# Helical packing against the fluoride channel FluC

This site on the archaeal fluoride channel FluC is largely helical and nonpolar, with scattered polar groups. Because hydrocarbon surfaces offer little directional bonding, a binder must recognize them mainly by shape. The starting design is a 67-residue minibinder with two helices.

Target sequence: MDGRALLLVAIGGAIGALARYLTTTMLPIDSHWSTLAINLSGSFLLGIIAGGMHSSGAISDELLLLIGTGILGAFTTMSTFSVDLMRMVDDSQLTTAGIYLTSTALIGPLLAYVGWKGTVAVMGA

Starting binder: SEKTRKRAGKALIQTFQAEARQLEALAEILLARVGDGDPGLAKWLEFVLSVLRANDEAYSSEIEELN

Predicted complex (target, then binder):
């Protein structure tokens, strides 16, 4: 266990958790839509990081731990998404649940793919 | 170090895969709740589920490459 790795993940995690909390409490929109925005933007940024890793040497080990594992790991939240979705199901808001799920399931990976391929194109060209 | 980079990369991709699998489970629950009540939504959810499963397979391939 590398003590520097633990510290970077912990610091990044604190930053990410605070950013998520402030985003969800300060924006004047329903919390489940802010969670979607957080998760979609996080998917894009994680795609960028994955593209940098694929390009070999573009992302340092420390940056990967701080930003990828730490910040973005804590900023995005599948547990909140899951609770939001189950609440919609319990309330029989099945169309809204379908839109919420579809946006996460299709747009999320698309944004990650765009971030990844875009980074590879910029760094690998 | 190279070992740290490889573990961090694998952990990142594993996080993506875990999220995809959670979405698969939630899609199955939603599909079951929709049932016969909205055949159009049910058919759409089956399509979304097929995409999620394809992504899961892609992530598994990436993880195997890192082992």

All structures and outcomes here are computed, and none is measured experimentally. Each candidate carries substitutions in the binder and is compared with the incumbent, the best design up to that point.

## The central patch and its flanks

Leu23→Met + Leu52→Phe lowers predicted affinity. In the incumbent, Leu23 lies against target Met78, Phe81, Leu101, Thr104 and Ala105, while Leu52 meets Ala105 from the second helix. The longer and bulkier replacements may fit poorly, but no reliable complex emerges to show this.

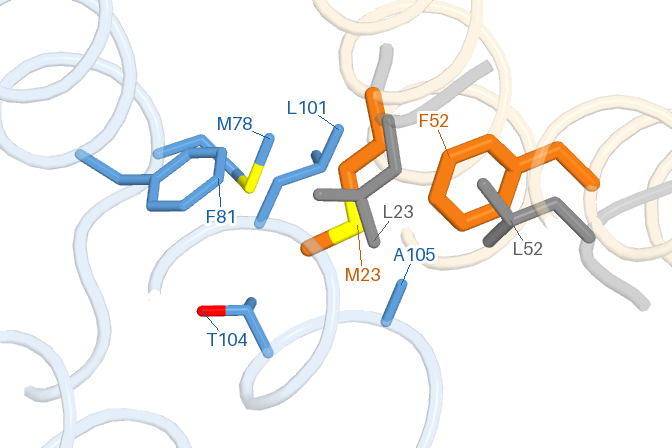
Leu23→Met + Leu52→Phe near target Met78, Phe81 and Ala105, with old side chains gray, new ones orange and target residues blue. Throughout, dashed lines are the polar contacts of just the one model drawn; some don't hold up in repeat predictions, and the text doesn't count them.

Predicted affinity after Leu30→Ile + Val34→Thr is reduced. Both original residues contact target Leu94, and Leu30 also reaches Ala97. Altered branching or the added hydroxyl could disturb this nonpolar patch, although the candidate's placement is uncertain.

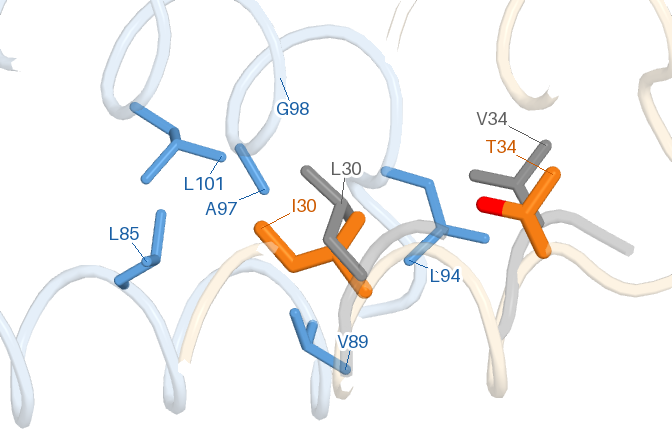
Leu30→Ile + Val34→Thr near target Leu94 and Ala97.

The binder bearing Arg5→His + Leu23→Gln + Leu30→Trp is predicted to bind far more weakly than the incumbent. The substitutions shorten a hydrogen-bond donor to the target Met53 backbone and replace leucines with polar and bulky groups. Without a dependable model, their effects cannot be separated.

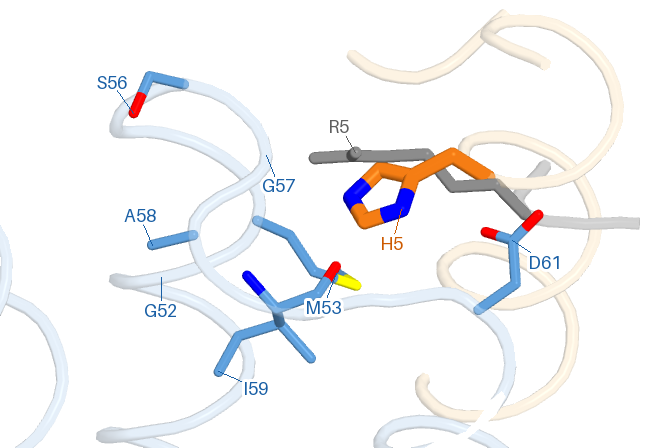
Arg5→His near target Met53 and Asp61.

Under Glu2→Ile + Leu23→Gln + Glu62→Ser, predicted affinity holds roughly steady, and the incumbent stays. Positions 2 and 62 make no lasting contact. Gln23 keeps only target Ala105, while binder Gln22 exchanges packing on target Met78 for a hydrogen bond to Ser82. That bond may offset the loss; Leu23 is evidently replaceable in this combination.

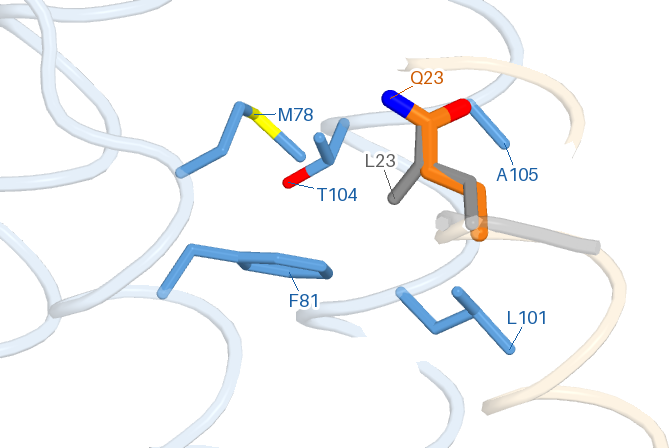
Leu23→Gln beside target Met78, Phe81, Leu101 and Ala105.

Leu23→Ala + Arg33→Lys brings a drop in computed affinity. Alanine only grazes target Leu101 and Ala105, and lysine retains packing on target Val89 and Leu94 but lacks arginine's hydrogen bond to Ser92. Binder Arg5, Phe16 and Leu52 also lose contacts, suggesting a generally looser fit.

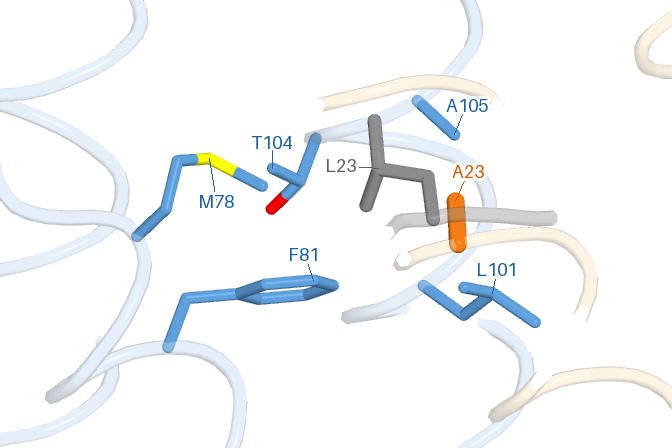
Leu23→Ala beside target Phe81, Leu101 and Ala105.

Modelled affinity after Ser1→Thr + Glu2→Arg is lower. Neither original residue steadily contacts the target and the candidate has no reliable placement, so contacts do not explain the result.

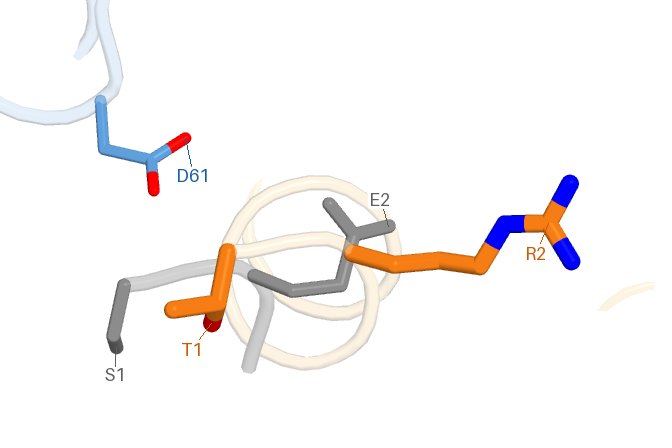
Ser1→Thr + Glu2→Arg near target Asp61.

With Val48→Ile + Leu52→Gln, the binder is expected to hold the target less well than the incumbent. Val48 originally brushes target Thr102 and Ala105, and Leu52 rests on Ala105. Extra bulk or a polar amide may be unwelcome here, but the modelled complex is too uncertain to say.

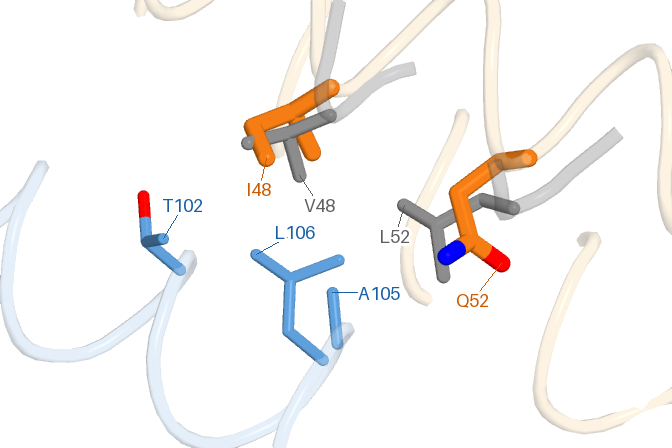
Val48→Ile + Leu52→Gln near target Thr102, Ala105 and Leu106.

## The surface around target Ala50 and Met53

Under Gly9→Leu + Thr15→Gln, predicted affinity goes up, and the candidate becomes the incumbent. Glycine scarcely reaches target Met53, whereas leucine covers Ala50, Met53 and His54. Gln15 adds a glancing contact with target Leu46, and binder Gln22 loosens from Met78. Newly buried nonpolar surface plausibly explains the gain, though neither substitution is tested alone.

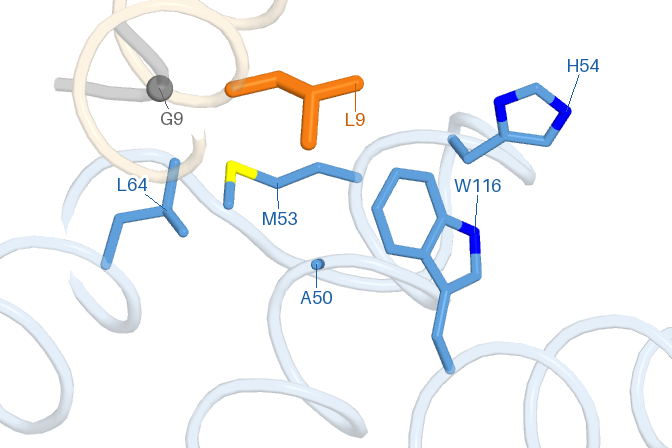
Gly9→Leu beside target Ala50, Met53 and His54.

Ser1→Thr + Leu9→Val registers a large fall in predicted affinity, with no trustworthy complex. In the incumbent, the Ser1 backbone hydrogen-bonds to target Asp61. Valine may be too short to replace leucine's packing, but Ser1→Thr also appears in an earlier weaker candidate and could contribute.

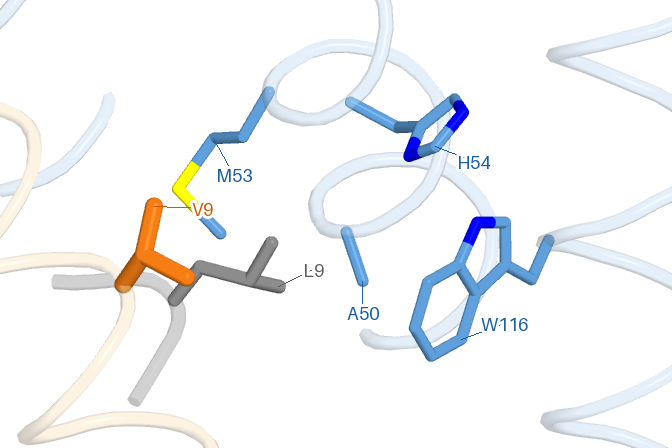
Leu9→Val beside target Ala50, Met53 and His54.

Computed affinity after Leu12→Ile + Gln22→Thr is improved, and both substitutions carry forward. Ile12 keeps target Leu46 and Ala50 and adds Met53, while Thr22 firms up a marginal contact with Met78. Binder Ala8 and Phe16 gain target Met53 and Ala112, respectively. The compact, β-branched side chains may let the helix sit more snugly.

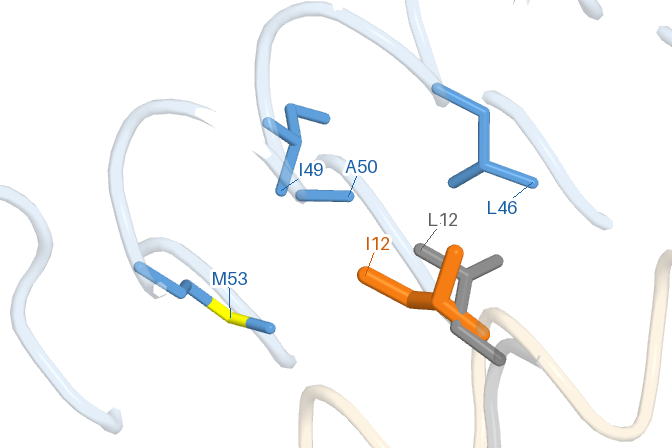
Leu12→Ile beside target Leu46, Ala50 and Met53.

## The length of both binder helices

The binder bearing Ala58→Phe + Ser60→Ala is predicted to bind about as well as the incumbent, which is retained. These second-helix positions make no steady target contact before or after, so the added hydrophobicity probably goes unused. Binder Leu9 loses a contact with target Trp116 without evident cost.

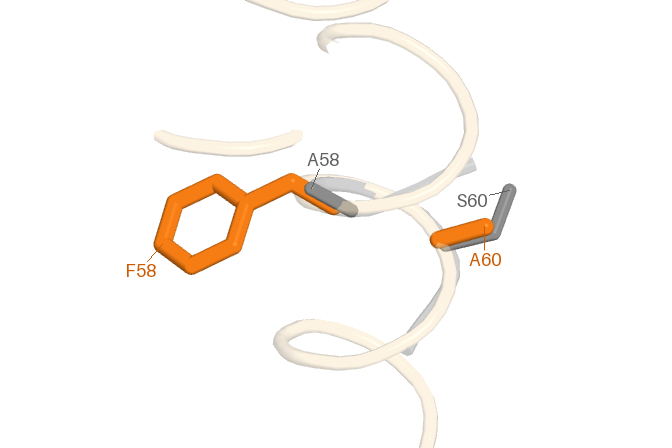
Ala58→Phe + Ser60→Ala, with no target residue close enough to draw.

Under Ala8→Gly + Ile13→Phe + Glu19→Pro, modelled affinity rises, giving a new incumbent. Gly8 only skims target Met53 and Leu64, Phe13 keeps the contact with Trp116, and Pro19 keeps Met78 while removing a charge beside it.

Binder Arg7 gains a salt bridge to target Asp61, and Ile12 extends to Ile49 and Leu64. Binder Arg5 loses its hydrogen bond to the target's Met53 backbone, Leu9 lacks the Trp116 contact, and Leu30 leaves Leu94. Glycine and proline usually destabilize helices, but here they may permit a favorable repositioning; no single substitution can be credited.

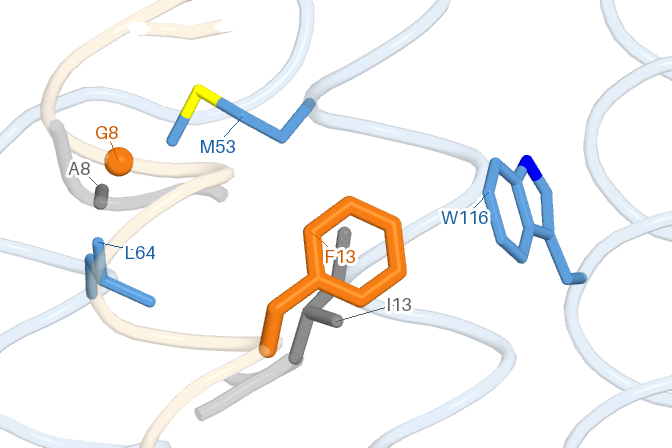
Ala8→Gly + Ile13→Phe near target Met53, Leu64 and Trp116.

Ile12→Met + Leu23→Met + Leu30→Met gives a steep decline in predicted affinity. Met12 loses target Ile49 and Met53, and Met23 loses Met78, although Met30 adds Leu85 and Val89. Binder Gln15 and Arg33 lose hydrogen bonds to target Gly68 and Ser92. New contacts, including a salt bridge from Arg33 to target Asp90, do not compensate. Flexible methionines may fit these sites less well than branched side chains.

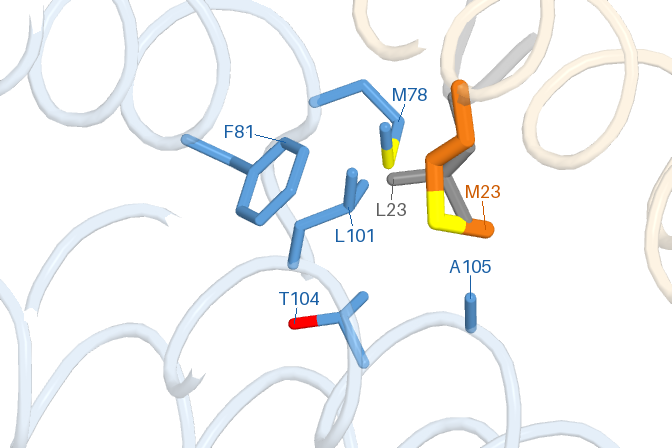
Leu23→Met beside target Met78, Phe81, Leu101 and Ala105.

Expected affinity after Asn55→Leu + Glu62→Gln is essentially unchanged, so neither is kept. Leu55 settles on target Pro109, which asparagine only brushed, and position 62 stays clear of the target. This peripheral packing appears to add little.

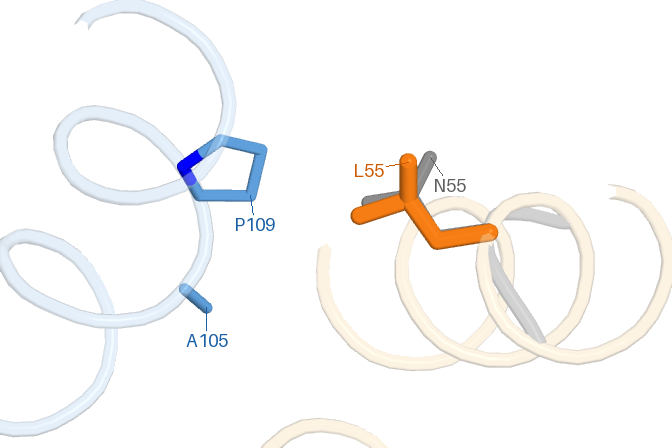
Asn55→Leu beside target Ala105 and Pro109.

The binder bearing Gly37→Glu + Leu66→Asn is predicted to bind much more weakly than the incumbent. Glu37, in the connecting loop, just reaches target Leu94, while position 66 makes no steady contact. Binder Leu9 loses target Ala50, and Val48 loses Thr102. These changes hardly explain so large a decline, which may instead reflect a disturbed binder fold.

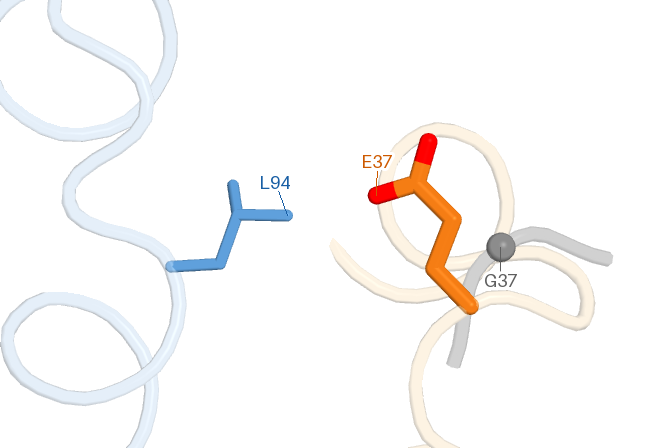
Gly37→Glu near target Leu94.

Under Ile12→Thr + Phe16→Trp, computed affinity goes down sharply. Thr12 retains target Leu46 and Ala50 but loses Ile49, Met53 and Leu64. Trp16 adds target Gly47 to the existing Leu46 and Ala112 contacts. The smaller, polar threonine probably underfills its site, though the larger ring may also interfere.

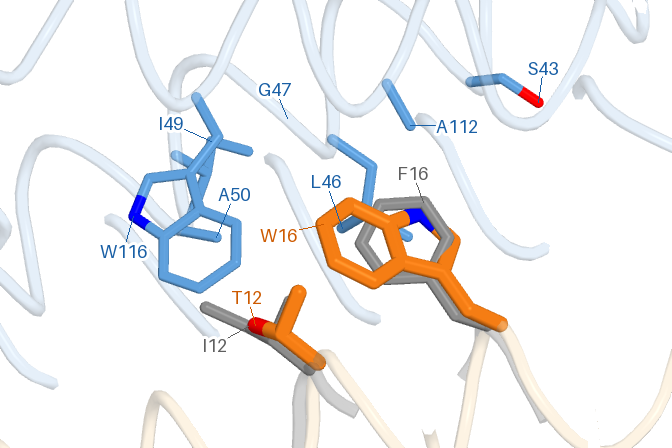
Ile12→Thr + Phe16→Trp near target Leu46, Gly47, Ile49 and Ala112.

## The complete interface

The best design carries Ala8→Gly + Gly9→Leu + Leu12→Ile + Ile13→Phe + Thr15→Gln + Glu19→Pro + Gln22→Thr, all in the first helix. Its predicted binding is far better than the starting design's, and its interface is modelled with confidence.

Final binder: SEKTRKRGLKAIFQQFQAPARTLEALAEILLARVGDGDPGLAKWLEFVLSVLRANDEAYSSEIEELN

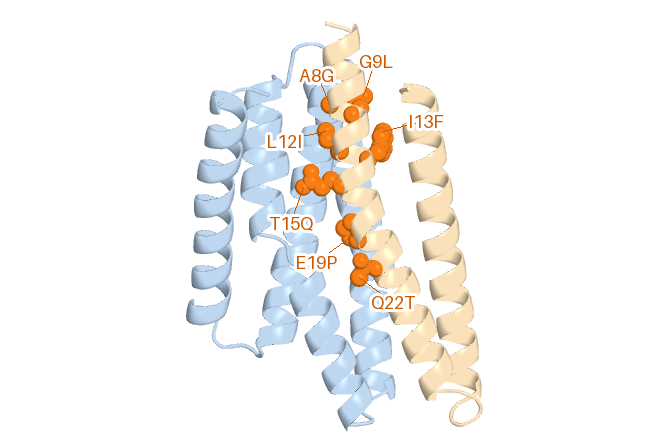
The final complex, with the target pale blue, the binder pale orange and side chains that differ from the start shown as orange spheres.

The predictions favor a continuous, largely nonpolar face on the binder's first helix. Branched aliphatic side chains, Leu9 and Ile12, cover the target around Ala50 and Met53. Aromatic Phe13 meets target Trp116, Phe16 meets Leu46 and Ala112, and compact Pro19 and Thr22 flank Met78. Binder Leu23 and Leu26 pack around target Phe81, and Leu30 rests on Ala97, while the second helix supports the interface along target Leu94, Thr102, Ala105 and Leu106.

Polar groups in the favored design have specific partners: binder Arg7 pairs with target Asp61, Gln15 with the Gly68 backbone, Arg33 with Ser92, and Trp44 with Thr102.

Although substitutions are only tested in combination, the predictions argue against shrinking positions 9 or 12, placing alanine at 23, or exchanging several branched residues for methionine. Added hydrophobicity at 55 or 58 brings no evident benefit, and the binder's loop and termini should not be assumed safe to change merely because they make little contact with the target.